The target is an RNase H type-1 domain-containing protein from Planctomycetota, and the sequence used may represent a single domain of it.

Target sequence: MSDKAGKDVSTINKRFDFLIVNVDGASKGNPGEAGIGVAVFDKDLNVLQESCEYIGVATNNIAEYKALILGVKLAIKFNAKNTLFKSDSELLVKQVMGEYRVKNPQLMCLFTEAQSLLGKLPEWVIKHVPREENREADLLANKGVEMSAGNR

Starting binder, an 86-residue minibinder: MSEERFISFEGLVNILEQFARILVKQGYSVDEIVRMLKYFKDNYKGYFSDEELDEIFRRALERAIEREEDERKRRILEEVKKRLFE

Backbone model:
Amino acid sequence: MSDKAGKDVSTINKRFDFLIVNVDGASKGNPGEAGIGVAVFDKDLNVLQESCEYIGVATNNIAEYKALILGVKLAIKFNAKNTLFKSDSELLVKQVMGEYRVKNPQLMCLFTEAQSLLGKLPEWVIKHVPREENREADLLANKGVEMSAGNR
Amino acid sequence: MSEERFISFEGLVNILEQFARILVKQGYSVDEIVRMLKYFKDNYKGYFSDEELDEIFRRALERAIEREEDERKRRILEEVKKRLFE
């Protein structure tokens, strides 16, 4: 989506019937320099948006949650009717779905934020996928990690 | 930042309402939904009392039932509520 100055989305909203949102967090060490990546696709797999971000020093699980939070924010921005989130973190997926407990206090804050944002979506599904099926987000997350080198 | 923002009582009611709604839409069984909600509740035991959590869940399920337009899905939510509070 290319957005220009002067457009007001609040008065005319295009609604996407289906979005696919791949999310990934990466770190050099656990904890280590960390980045997040999100790739947003329409139902035909056209890329709608890609995002990456350096998030400082973090554990893998913190990076995964921050990547999901960014992904949900983008799905909300696109006003998606149905959103499929894809993550290669089994722990994150099972925690979000209430199949595993969240014990870590920092993860609890991120879990709660993610759930609050997800509740704004009319319909969503989250799936655990193999790393090979999350390549776009993985590349973006690693690009986020590399952005730390420019801050030395 | 050492400052924590607590989820409010009403905030958690809203989260649980939406979570219950989504589980029904995804086709989970009554037994699965009850188990998932109990795990979800356990995540918040350090932040709310047992009495507060019971009221939060009751209100969330009442709102989910009230807002559900599909009769089959509404009946699933009613059974979930019954089992959580029996």

The site comprises target residues V96 to V102, a mostly loop segment, a helical surface from P105 to G119, and L121 to V125, where a loop enters a strand. Binder helix 1 lies against M97, Q115, S116, G119 and L121 to V125, while helix 2 covers G98 to V102, M108, F111, T112 and Q115. Throughout, residues numbered above 86 belong to the target and the rest to the binder. All structures and binding effects described here are computed, and none has been measured. Each trial is compared with the parent sequence, the best design up to that point.

Trial 1 is K25Q/Q26H, in helix 1. K25 forms a salt bridge with E123 and a hydrogen bond to the P122 backbone, while Q26 hydrogen-bonds to the W124 backbone and packs against V125. Predicted binding is much weaker, and no reliable pose emerges. Removing the charge and replacing a flexible amide with a ring may together loosen the hold on the target strand.

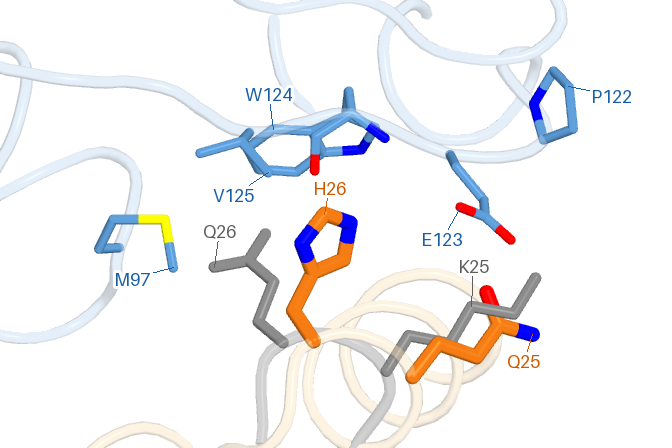
K25Q/Q26H overlaid on the parent pose near target P122 to V125, with old side chains gray, new ones orange and target residues blue. In every panel, a dashed line is a polar contact in that particular model; the text counts only contacts that most of the models share.

Trial 2, I7L/Q18R, changes a loop residue resting on T112 and a helix 1 residue lying against G119. The result is far weaker predicted binding. The binder cannot be placed with confidence, so the cause is uncertain. Glycine lets a helix approach closely, and a long arginine may fit poorly there.

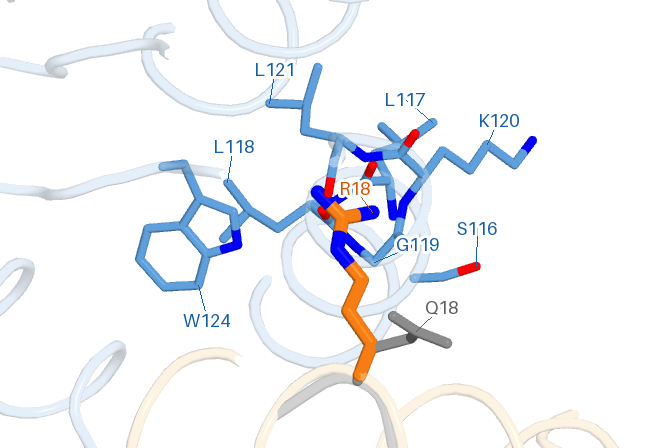
Q18R overlaid on the parent pose, beside target S116 to L121 and W124.

In trial 3, L23F/Q26G, L23 only grazes M97, and Q26 supplies the hydrogen bond to W124. Predicted binding is much weaker, with no dependable pose. Glycine cannot make that side-chain bond and tends to destabilize helices, and the larger phenylalanine may crowd its neighbors.

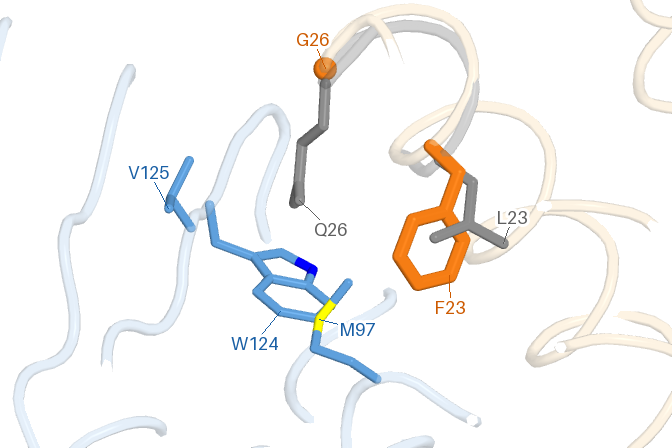
L23F/Q26G overlaid on the parent pose, with target M97, W124 and V125.

Trial 4 tests M36Y/Y44H in helix 2. M36 lies on G98 and E99, and Y44 packs against M108 and F111 while hydrogen-bonding to T112. This pair gives much weaker predicted binding and no settled placement. Histidine is shorter and more polar than tyrosine and may cover the hydrophobic patch poorly, though a rigid ring at 36 could also be responsible.

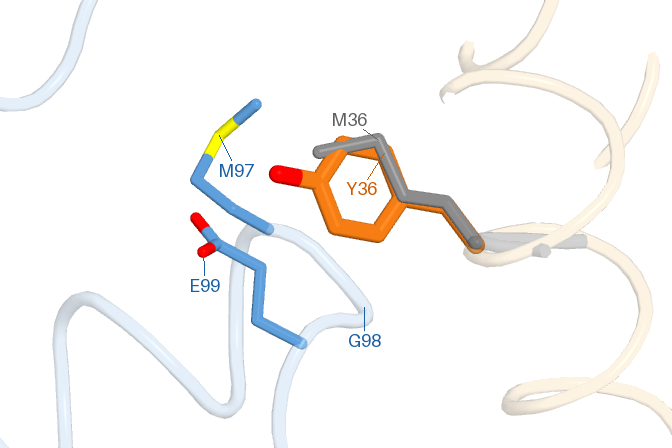
M36Y overlaid on the parent pose, next to target M97, G98 and E99.

Trial 5 introduces Y28E/N43M. Y28, in a loop, packs on M97, and N43 hydrogen-bonds to the V102 backbone while touching V102 and M108. Binding is predicted to be far weaker, and the pose is unresolved. Glutamate puts a charge beside a nonpolar side chain and methionine lacks the amide for the backbone bond, so either could account for the loss.

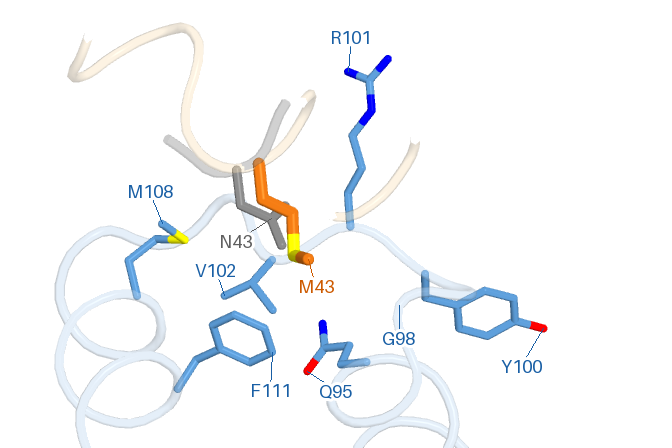
N43M among target Y100, R101, V102, M108 and F111.

Trial 6, Q26Y/F40H, replaces the glutamine bonded to W124 and the phenylalanine packed against F111 and Q115. Predicted binding is again much weaker, without a trustworthy pose. Histidine probably suits F111 less well than phenylalanine does, and tyrosine is unlikely to reproduce the hydrogen bond of Q26.

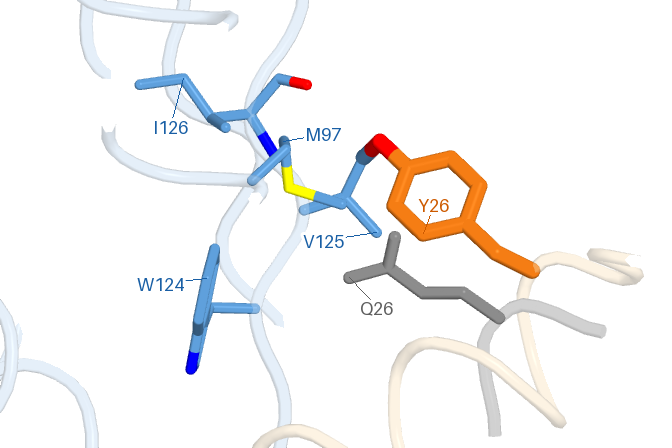
Q26Y near target M97, W124, V125 and I126.

Trial 7 is I22L/Y39E. I22 packs against E123 and W124, and Y39 lies across E99, Y100 and R101. Predicted binding comes out far weaker. The binder shifts, leaving L22 on W124 alone and E39 on G98. R21 loses its hydrogen bonds to the L121 and P122 backbone, and K25 loses its salt bridge. These losses cluster around position 22, suggesting that the change in branching unseats helix 1, although the mutations are not separated.

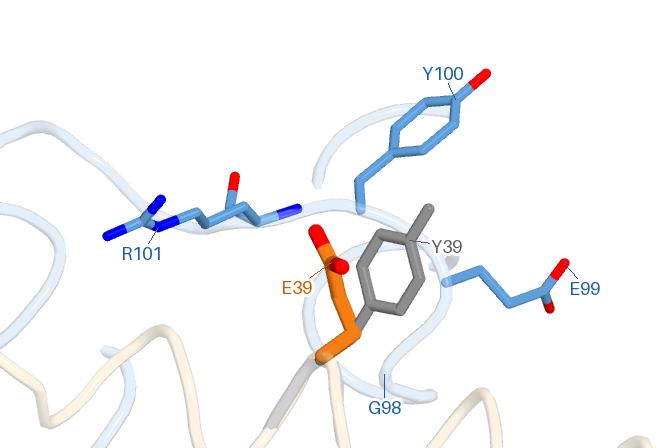
Y39E beside target G98, E99, Y100 and R101.

Trial 8, Q26F/Y47D, alters the W124 contact and a loop tyrosine that rests on M108. The variant has much weaker predicted binding. It adopts a different pose, in which F26 lies against G98, F111 and Q115, and D47 has no lasting contact. Losing a hydrogen bond at one end of the interface and nonpolar packing at the other may release the original arrangement.

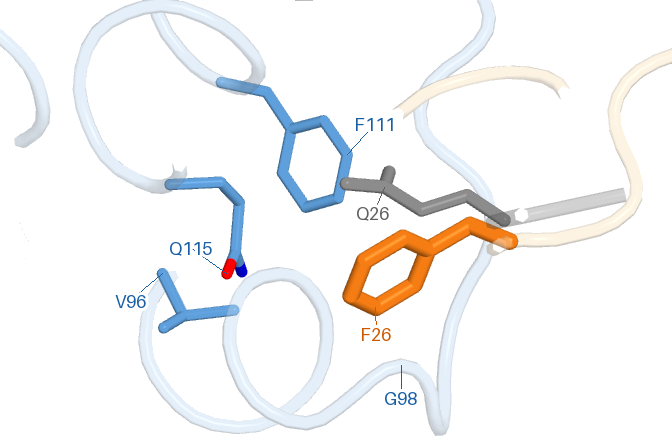
Q26F near target V96, G98, F111 and Q115, with the old binder superposed on the new pose.

In trial 9, F19S/Y28M, both original residues pack against M97. Predicted binding is far weaker, and no convincing pose is found. Methionine packs well against aromatic rings, and removing both, one for a small polar serine, probably leaves M97 poorly covered.

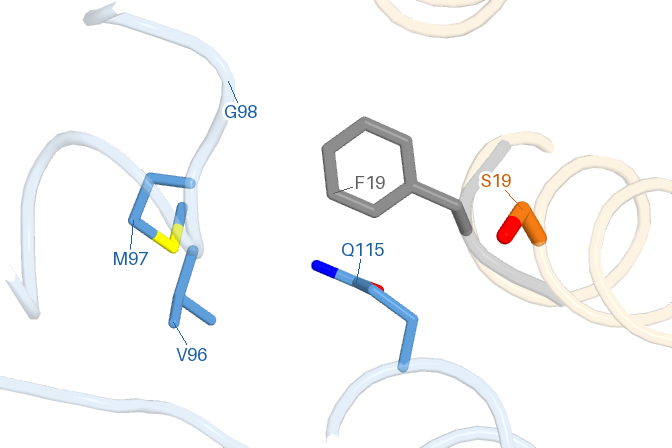
F19S with target V96, M97, G98 and Q115.

Trial 10 combines Q26G/Y44H, at the residues that hydrogen-bond to W124 and T112. Here too predicted binding is much weaker and the placement uncertain. Each mutation has now accompanied a large loss with two different partners, which suggests that both original side chains matter without isolating either.

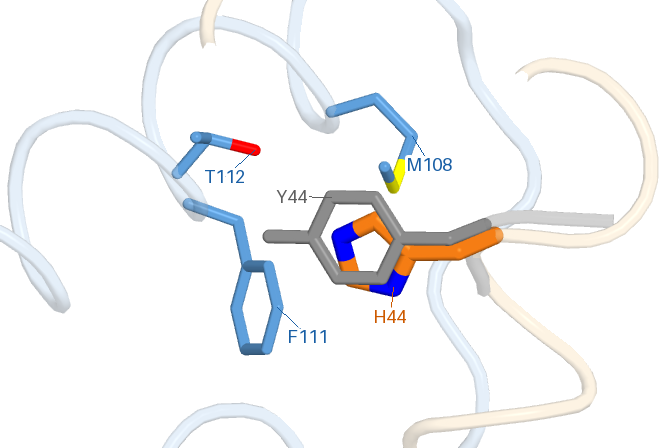
Y44H overlaid on the parent pose, facing target M108, F111 and T112.

Trial 11 is G11E/Y39E. G11, in helix 1, has no persistent target contact, and Y39 covers E99 to R101. Predicted binding is stronger, and this variant becomes the parent sequence. E39 packs against G98, Y100 and R101 and hydrogen-bonds to the R101 backbone. E11 stays out of contact but may stabilize the helix relative to glycine, so either mutation could contribute. Since Y39E also appears in trial 7, the loss there more likely reflects I22L, unless G11E compensates here.

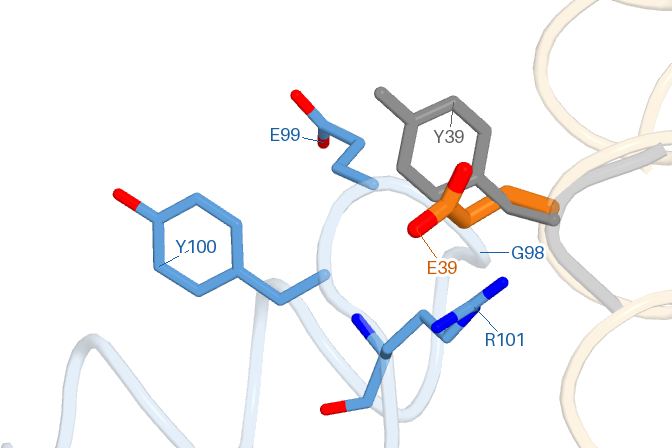
Y39E alongside target residues G98 to R101.

Trial 12 adds M36R/D42S. In the new parent sequence, M36 touches E99 and D42 packs against R101. Binding is predicted to be stronger, and both mutations are carried forward. R36 forms a salt bridge with E99, hydrogen-bonds to the M97 backbone and packs on G98 and E99, while S42 only brushes R101. A long, positive side chain suits an acidic neighbor and an exposed carbonyl, making R36 the likelier source of the gain.

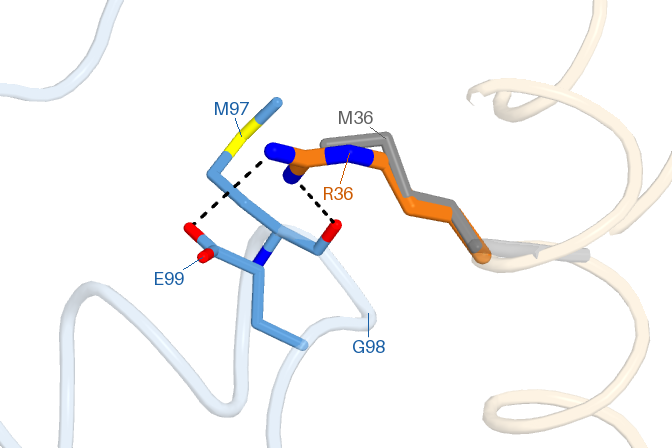
M36R beside target M97, G98 and E99.

Trial 13 tests I15N/Q26F. I15 packs on Q115 and S116, and Q26 still bonds to the W124 backbone. Predicted binding is weaker. N15 keeps both contacts and adds a hydrogen bond to S116. F26 packs against M97, W124 and V125 but cannot make the backbone bond, and I22 loses contact with E123. The new interactions apparently do not make up for the lost bond or the lost hydrophobic bulk at 15.

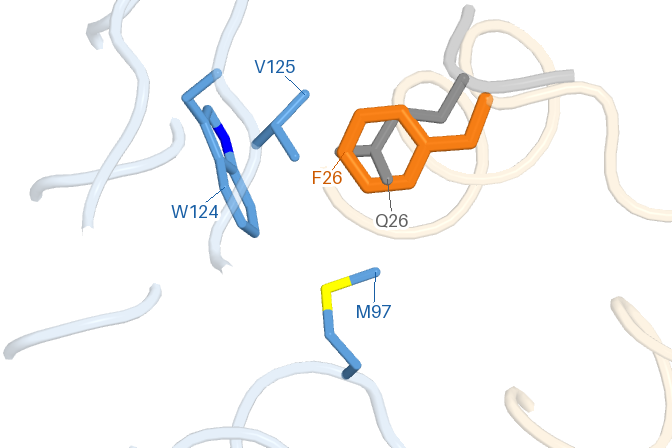
Q26F with target M97, W124 and V125.

In trial 14, R21K/S42D, R21 hydrogen-bonds to the L121 and P122 backbone and S42 lightly touches R101. Predicted binding is essentially unchanged, so the parent sequence stays. K21 makes no stable contact, but K25 regains a bond to the P122 backbone and D42 packs on R101. These gains may offset the loss of the arginine.

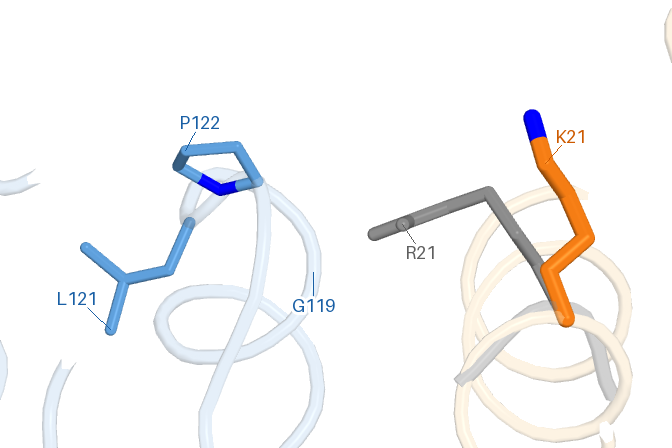
R21K near target G119, L121 and P122.

Trial 15, S42D/R83K, changes the serine at the edge of R101 and a helix 4 arginine with no regular target contact. Predicted binding stays about the same, and neither mutation is kept. D42 only grazes R101, K83 remains off the target, and E39 loses its packing on Y100. Restoring aspartate has twice made little difference, supporting the inference that M36R drives the gain in trial 12.

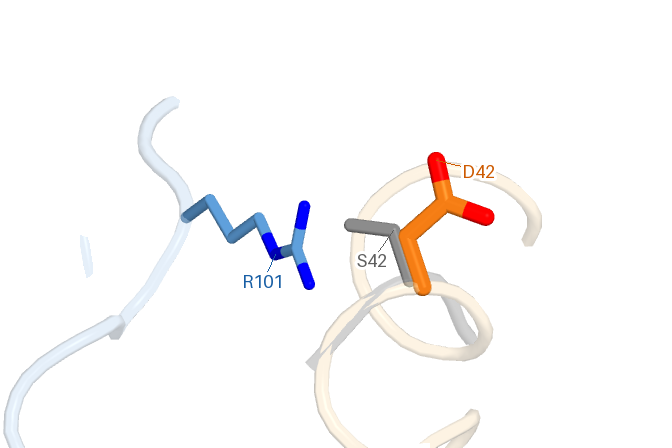
S42D next to target R101.

Trial 16 is Y28F/E39N. Y28 rests on M97, and E39 contacts G98, Y100 and the R101 backbone. There is no appreciable change in predicted binding, and the parent sequence is retained. F28 still packs on M97, suggesting that the hydroxyl is dispensable. N39 hydrogen-bonds to the G98 and E99 backbone and packs on R101, which gains a hydrogen bond from S42. Position 39 therefore seems not to require a negative charge.

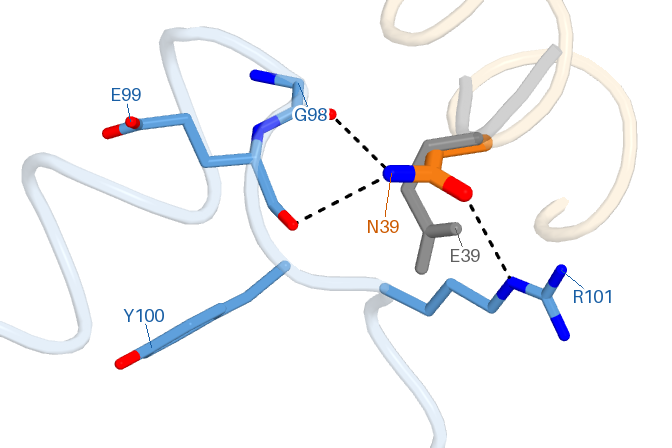
E39N beside target G98, E99, Y100 and R101.

The best design comes from trial 12 and carries G11E/M36R/Y39E/D42S. Its predicted binding is much stronger than that of the starting binder, and its interface is modelled with confidence.

Final sequence: MSEERFISFEELVNILEQFARILVKQGYSVDEIVRRLKEFKSNYKGYFSDEELDEIFRRALERAIEREEDERKRRILEEVKKRLFE

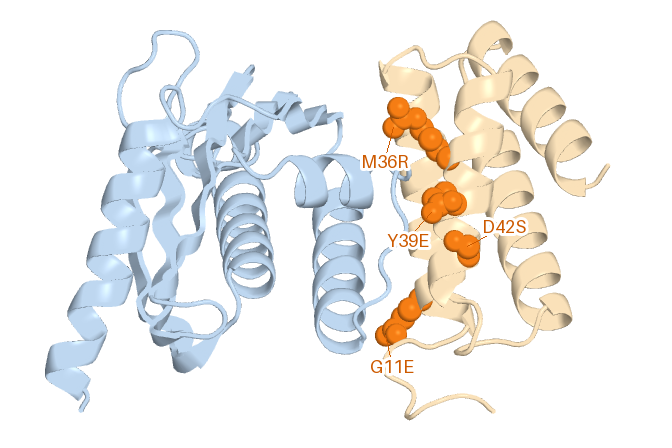
The final complex, with the target pale blue, the binder pale orange and side chains that differ from the start as orange spheres.

The predictions favor a binder that combines nonpolar packing with hydrogen bonds to exposed target backbone, although the paired mutations make each assignment an inference. The packing comes from aromatic residues at 19 and 28 on M97, and from F40, Y44 and Y47 over F111 and M108. F6 and I7 lie near T112, I15 rests on Q115 and S116, and the branched I22 sits against E123 and W124. For the backbone bonds, the predictions favor glutamine at 26 for W124, asparagine at 43 for V102, and glutamate or asparagine at 39 for the G98 to R101 loop. Arginine at 36 serves both M97 and the acidic E99, while positions 21, 42 and 83 tolerate the changes tried.

The predictions disfavor replacing Q26, since every variant that does so is weaker. They also argue against small, polar or charged substitutes for the aromatic residues on M97, M108 and F111, and suggest caution with leucine at 22 or arginine at 18, opposite G119.